Student: The target is an ImmA/IrrE family metallo-endopeptidase from Leuconostoc, possibly just one domain of it, and the binder is a 74-residue minibinder.

Target: MSQNLYETNEKAIQEISEILNDKIAEFKITVISVPSDTSNADMSNINKRVIIFNPNFETSFSVPFRIAHEMSHILYGKSSETYTFSPLSKKDEEIEANLNGIRILADIFFADYYSRVQRWEYRYRFIELFDLQPITHLVEKCL

Starting binder: MDDDEDREEFLEEAGDIFVEYFRKRKRELEELLRKASRKDSKKRRKYYREILSADSSIADFRREFERELRRRRR

Computed backbone of the complex, before any changes:
């Protein structure tokens, strides 16, 4: 991976999404695109290891984070519940899904090439790339 | 046993779970509509529209989910 970070946001999102898709397959998670109303958030179910992605869902959060958040429910959640993408919820499970989703993306974006100081220096680049502004405080906890 | 058949069964069962999620949401909206003040016509119309949207979501989900399952079987 380049030492200078990604040259454009579009290219960065493409490459990170490819790596994220590889992890999804490795963890035997299935993502199914189901276009529906713009108000229908993405969903996931732990026992079935399925994420329902709505490409029409209107949200400020990036697609990679939406996937990483739901993926975190499946990997680290403890119940058989069905989840909806709710990153501004104050429920413990949603906060944990945010934190774990951020960690997944950070491990991909920074990989082994960035020191702890550099990760902190580039935290706002990371936030901008994944549209994480509404949960900046959680990113600052992870980095 | 065939891992593809087991995975297909899991996906079909997942479809039923998500349909039931939308049905539960619809039932909750119907209860909110029944409890809403008769004088608050704006809120009642909002709940009614959300109920119709939930019905449309169920139909859209079933159609698109089954289409995706057929695509994966090929």
């Amino acid at each position: 991976m380049s030492q200078n970070l990604y040259e454009t946001n579009e290219k960065a999102i493409q490459e990170i999404s490819e790596i994220l898709n590889d992890k999804i397959a490795e963890f035997k998670i299935t993502v199914i695109s189901v276009p529906s109303d713009t108000s229908n958030a993405d969903m996931s179910n732990i026992n079935k290891r399925v994420i329902i992605f709505n490409p029409n869902f209107e949200t400020s959060f990036s697609v990679p984070f939406r996937i990483a958040h739901e993926m975190s429910h499946i990997l680290y959640g403890k119940s058989s519940e069905t989840y909806t993408f709710s990153p501004l919820s104050k429920k413990d499970e949603e906060i944990e899904a945010n934190l774990n989703g951020i960690r997944i993306l950070a491990d991909i974006f920074f990989a082994d090439y960035y020191s702890r100081v550099q990760r902190w220096e580039y935290r706002y680049r990371f936030i901008e790339l994944f549209d994480l502004q509404p949960i900046t405080h959680l990113v600052e906890k992870c980095l | 046993m065939d891992d593809d058949e087991d995975r297909e069964e899991f996906l079909e069962e997942a479809g039923d779970i998500f349909v039931e999620y939308f049905r539960k949401r619809k039932r909750e909206l119907e209860e909110l509509l029944r409890k809403a003040s008769r004088k608050d016509s704006k809120k009642r119309r909002k709940y009614y529209r959300e109920i119709l949207s939930a019905d449309s979501s169920i139909a859209d989900f079933r159609r698109e989910f089954e289409r995706e399952l057929r695509r994966r079987r090929r």

Where do they meet?

Tutor: Two binder helices lie against target strands and loops, including the hydrophobic I32, V34, M43, V50 and I52 and the positively charged K48. All structures and effects here come from a model, so they are plausible but untested predictions. Each round is compared with the working design, the best so far, which changes only when a variant beats it.

Student: Round one is F65L, in the binder's second helix. F65 packs against the target's I32 and I52. What happens?

Tutor: Predicted binding is weaker. L65 holds no steady contact, and the binder's E68 and R72 lose theirs, although its F10 gains T30 and L11 gains I32. Leucine probably cannot reach as far as the ring.

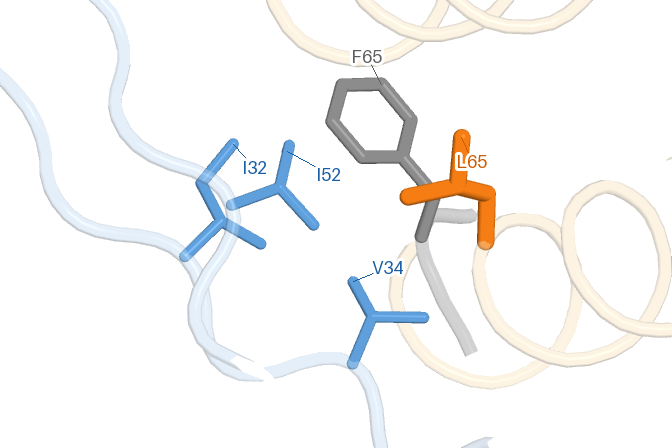
F65L near target I32, V34 and I52, with the old side chain gray, the new one orange and target residues blue. Here and below, any dashes link polar atoms that lie close in one sampled model; only those that persist from model to model count as bonds in the text.

Student: What about E13W in the first helix, where E13 forms a salt bridge with the target's K48?

Tutor: It is predicted to weaken binding greatly, and the model cannot place the binder reliably. Tryptophan adds bulk and removes the charge that pairs with lysine; either could matter.

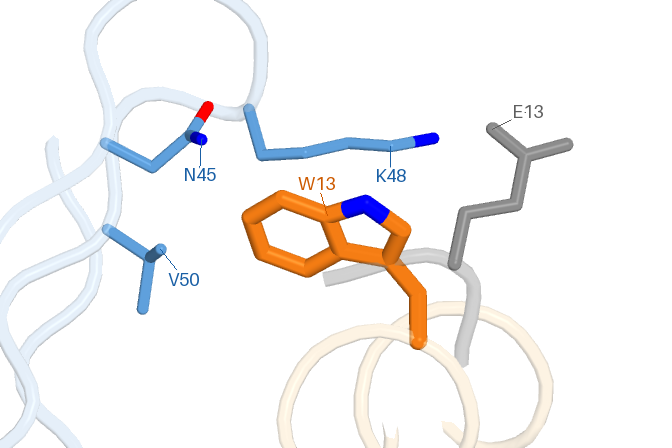
E13W beside target N45, K48 and V50.

Student: L11, also in the first helix, rests on the target's T30. How does L11A fare?

Tutor: Binding is predicted to be weaker. A11 has no lasting contact, presumably because a lone methyl group falls short of T30.

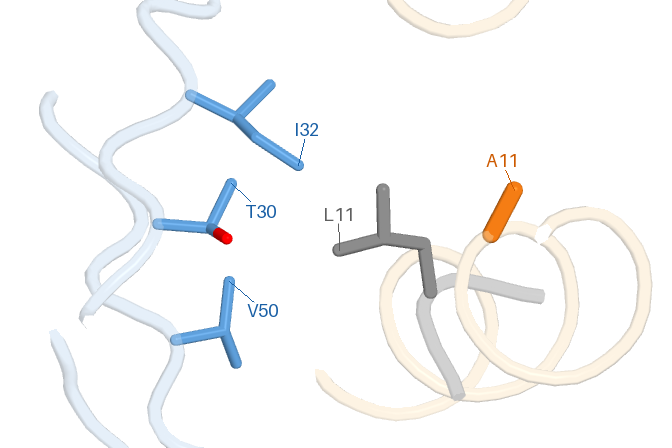
L11A with target T30, I32 and V50.

Student: Round four combines E13D, Y21F and R25H along the first helix. E13 pairs with K48, Y21 lies against the target's M43, T82 and T84, and R25 has no regular partner.

Tutor: Predicted binding is far weaker, with no trustworthy pose. Aspartate keeps the charge but may be too short for K48. Y21 also loses its hydroxyl, though, and the three effects cannot be separated.

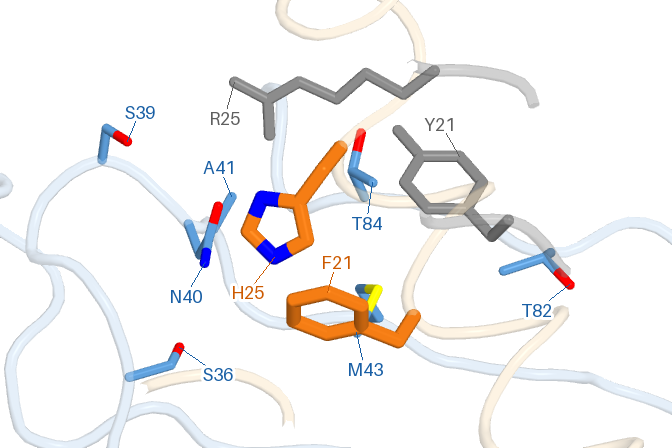
Y21F and R25H, overlaid on the earlier design's pose, near target N40, M43, T82 and T84.

Student: And L11A, A14I and F18V together? L11 touches T30, A14 touches K48, and F18 sits among the target's M43, S44, N45, V50, I52 and T82.

Tutor: The trio is predicted to weaken binding. I14 reaches I32, K48, V50 and I52, but V18 keeps only M43 and I52, and A11 again loses T30. The binder's F22 also slips off M43. Shrinking F18 plausibly hurts, but L11A is already costly alone.

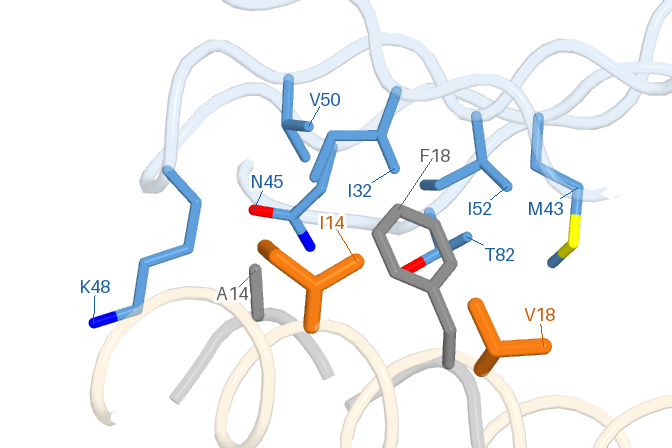
F18V and A14I among target I32, M43, K48, V50 and I52.

Student: Next come A14Y, E64D and R72N. A14 meets K48, while in the second helix E64 packs against the target's V34 and P35, and R72 hydrogen-bonds to the backbone of its V31.

Tutor: Predicted binding becomes much weaker, and the binder's placement is uncertain. Tyrosine may crowd a space that suits alanine, and the two shortened side chains may miss their partners.

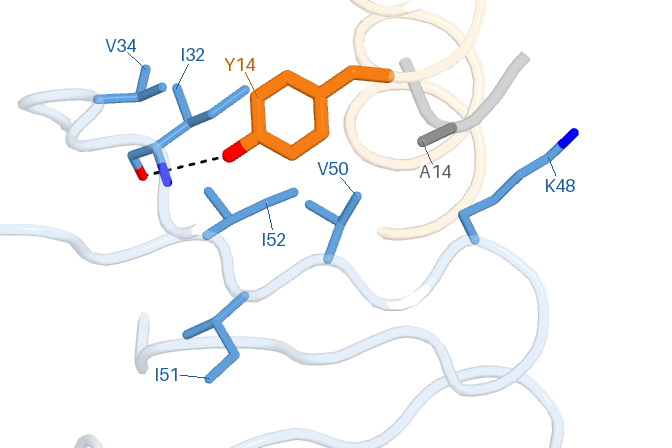
A14Y near target I32, K48, V50 and I52.

Student: What do F10M and F22Q do in the first helix? F10 only grazes K48, and F22 leans on M43.

Tutor: Together they are predicted to weaken binding. M10 picks up T30, but Q22 leaves M43 and merely brushes the target's N40. A polar amide is probably a poorer neighbor for methionine, though neither mutation appears alone.

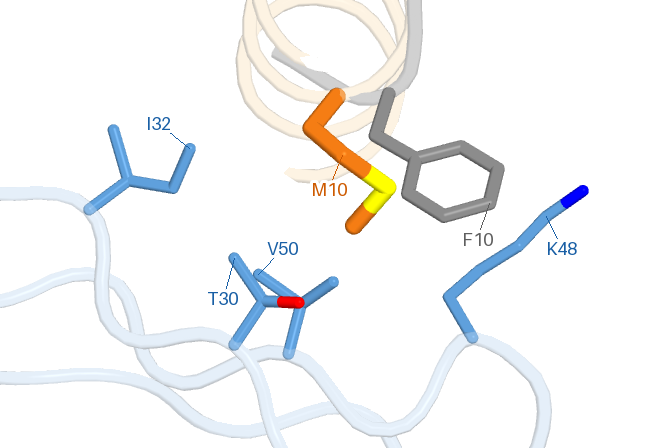
F10M, with the old binder overlaid on the new pose, near target T30, I32, K48 and V50.

Student: Round eight is E13Q, at the salt bridge with K48.

Tutor: Predicted binding is far weaker, and no convincing pose emerges. Glutamine is about the size of glutamate but neutral, which suggests that the charge matters here. That would fit E13W too.

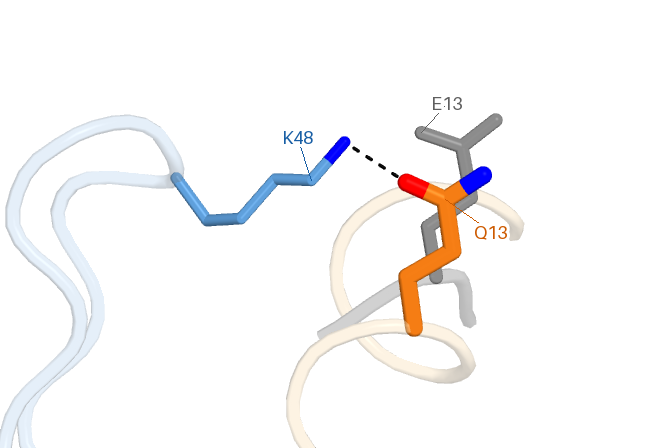
E13Q next to target K48.

Student: How about E13N, F18L and F22H? The originals touch K48, the patch from M43 to I52 plus T82, and M43, respectively.

Tutor: They are predicted to weaken binding sharply, leaving the pose unresolved. Losing the charge at 13 could be enough, so this says little about the other two.

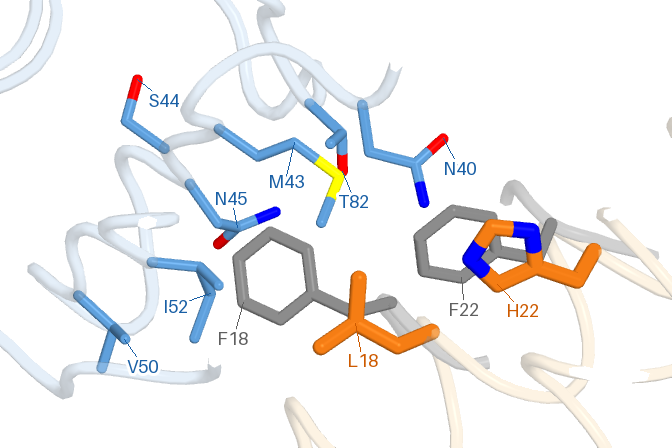
F18L and F22H, overlaid on the earlier design's pose, near target N40, M43, V50 and I52.

Student: Then I17L, F18L and E64K. I17 lies along K48, F18 covers that same patch, and E64 rests on V34 and P35.

Tutor: Predicted binding is much weaker, again without a dependable pose, even though E13 is intact. Leucine may underfill the space of F18, but the reshaping at 17 or the charge reversal at 64 could also be responsible.

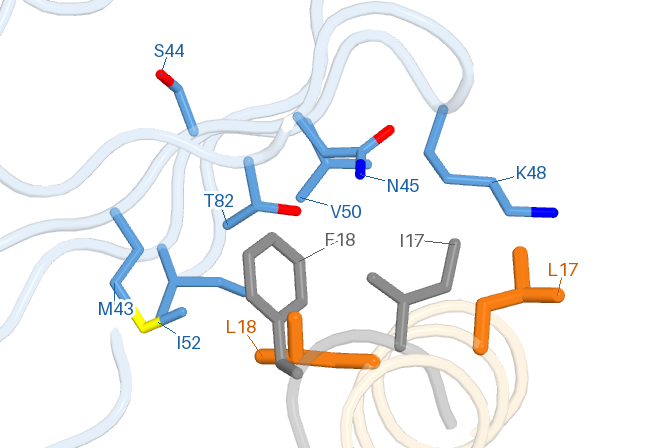
F18L and I17L with target M43, N45, K48, V50 and I52.

Student: Round eleven pairs S56R with D60N in the second helix. S56 has no steady partner, and D60 just brushes the target's S36.

Tutor: Predicted binding is stronger, and this becomes the working design. N60 hydrogen-bonds to the backbone of P35, as an amide donor can, while R56 makes no stable contact. Both mutations also make the binder less negative near the target's acidic D37, which may help.

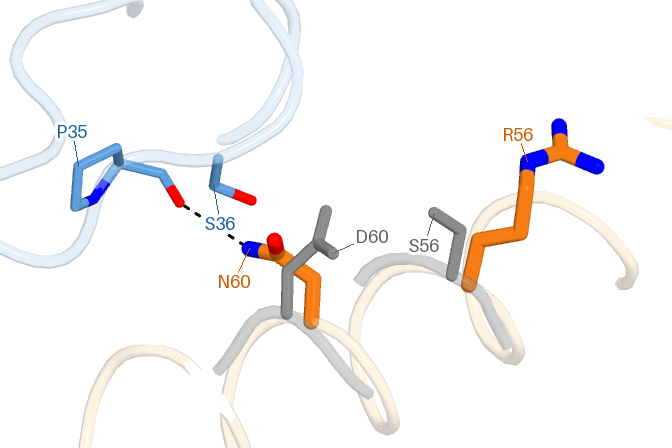
D60N and S56R near target P35 and S36.

Student: On that design, what about S57A, N60A and F61L? S57 hydrogen-bonds to N40, N60 to P35, and F61 packs against V34 and I52.

Tutor: The set is predicted to strengthen binding, so all three are carried forward. L61 keeps both partners, while the alanines only skim the target. The binder's S53 gains a hydrogen bond to D37, A14 reaches V50 and E13 now also packs on K48, though R72 releases V31. Smaller side chains may let the helices settle closer, and the N60 hydrogen bond appears dispensable.

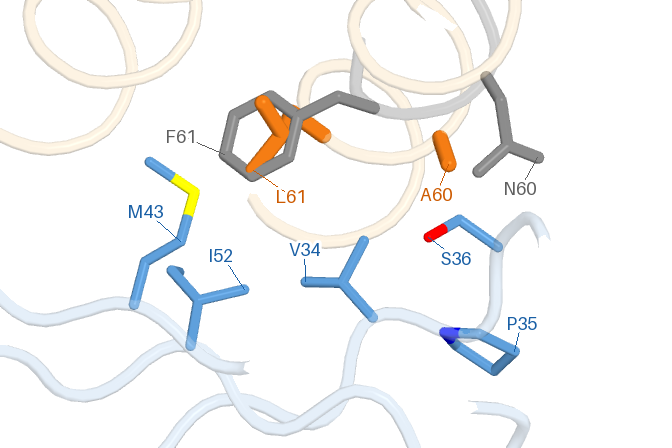
F61L and N60A beside target V34, P35, S36 and I52.

Student: In this working design, F10 packs against K48. What does F10D do?

Tutor: Predicted binding is stronger, and D10 joins the working design. It forms a salt bridge with K48, and the binder's R72 gains a hydrogen bond to T30. A second carboxylate likely suits the lysine better than a ring does.

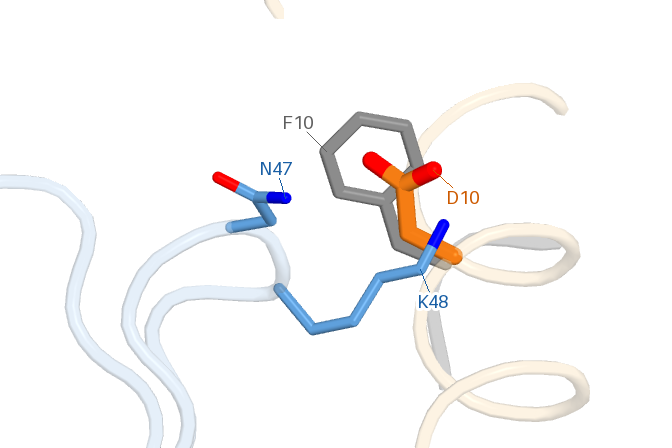
F10D with target N47 and K48.

Student: Round fourteen brings A14I, F22R and E50R. A14 touches K48 and V50, F22 touches M43, and E50, in the binder's second helix, has no steady contact.

Tutor: These are predicted to weaken binding. I14 keeps the same partners, R22 retains M43 and hydrogen-bonds to the backbone of the target's A41, and R50 stays free. Despite a few gains elsewhere, L11 loses T30, E64 loses P35, and the binder's R7 loses a hydrogen bond to the target's R49 backbone. Added bulk may shift the helices.

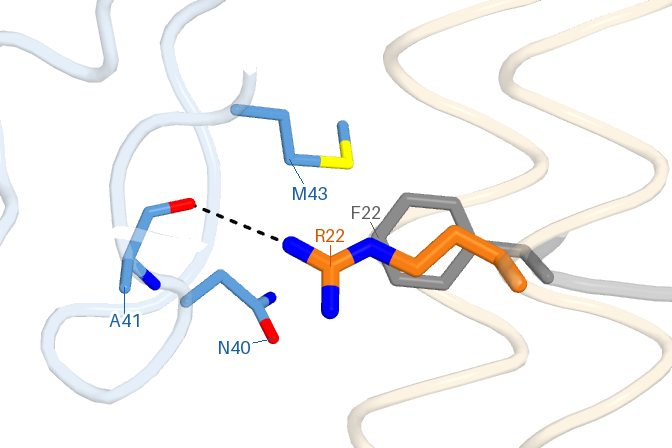
F22R near target N40, A41 and M43.

Student: And E50R with A54L and E68R, all in the second helix? Of the originals, only E68 has a steady partner, I32.

Tutor: Predicted binding is weaker. R50 hydrogen-bonds to the target's S39 and N40, L54 finds no partner, and R68 stays on I32. E64 trades P35 for I32, and R72 loses T30, perhaps repelled by the nearby R68. With gains and losses mixed, the contacts give no clear explanation.

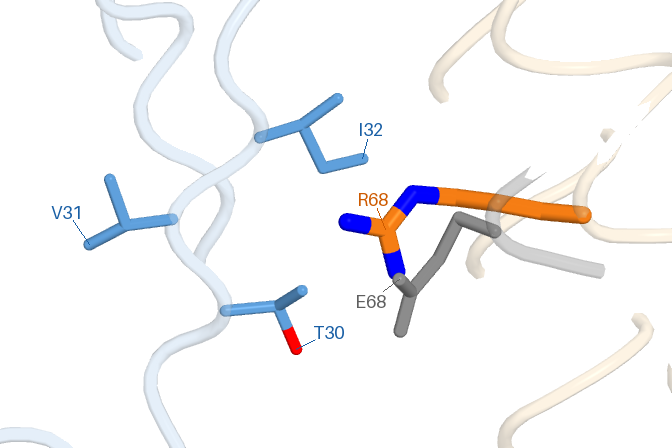
E68R beside target T30, V31 and I32.

Student: What about E8I in the first helix, where E8 has no lasting contact with the target?

Tutor: Predicted binding is essentially unchanged, so the working design keeps E8. I8 finds no partner either, which suggests this position lies outside the interface.

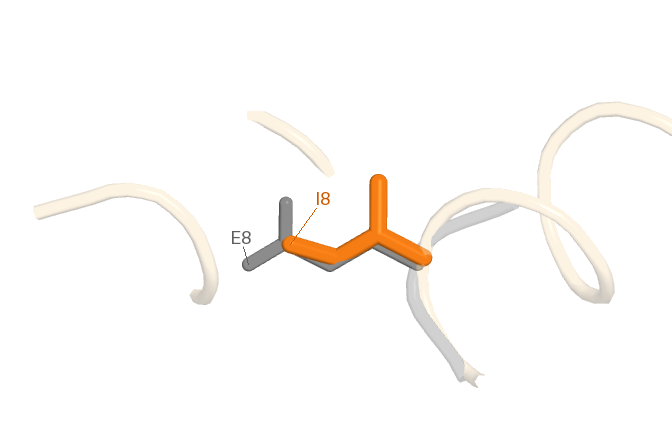
E8I, with no target residue close enough to be drawn.

Student: Which design comes out best?

Tutor: The one from round thirteen, carrying F10D, S56R, S57A, N60A and F61L. Its predicted binding is far stronger than the starting binder's, and its interface is modelled with confidence. In it, R56 forms a salt bridge with D37.

Final binder: MDDDEDREEDLEEAGDIFVEYFRKRKRELEELLRKASRKDSKKRRKYYREILSADRAIAALRREFERELRRRRR

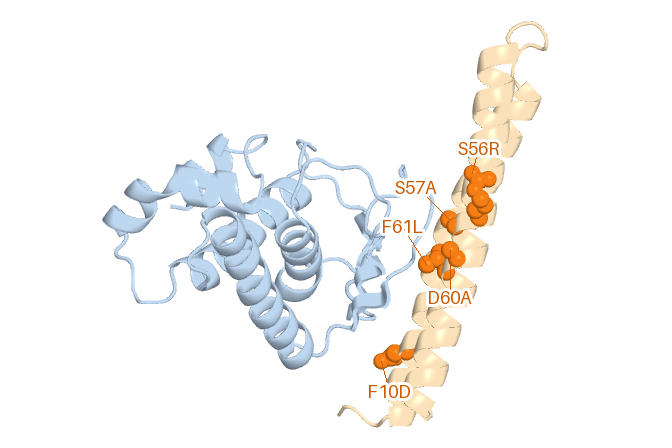
The whole final complex, with the target pale blue, the binder pale orange and side chains that differ from the start as orange spheres.

Student: So what does this target want from a binder?

Tutor: The predictions favor acidic side chains at binder positions 10 and 13, both pairing with the target's K48. They also favor hydrophobic reach: L11 on T30, F65 on I32 and I52, and probably F18 across M43, V50 and I52, with Y21 and F22 beside M43. Leucine suffices at 61, with alanines at 57 and 60. Around the edges, the binder's S53 and R56 meet D37, and its R7 and R72 hydrogen-bond to T30.

The clearest things to avoid are neutralizing E13 and shrinking L11 or F65. Enlarging A14, shrinking F18 and replacing F22 or E64 also look unfavorable, though that evidence comes only from combined mutations.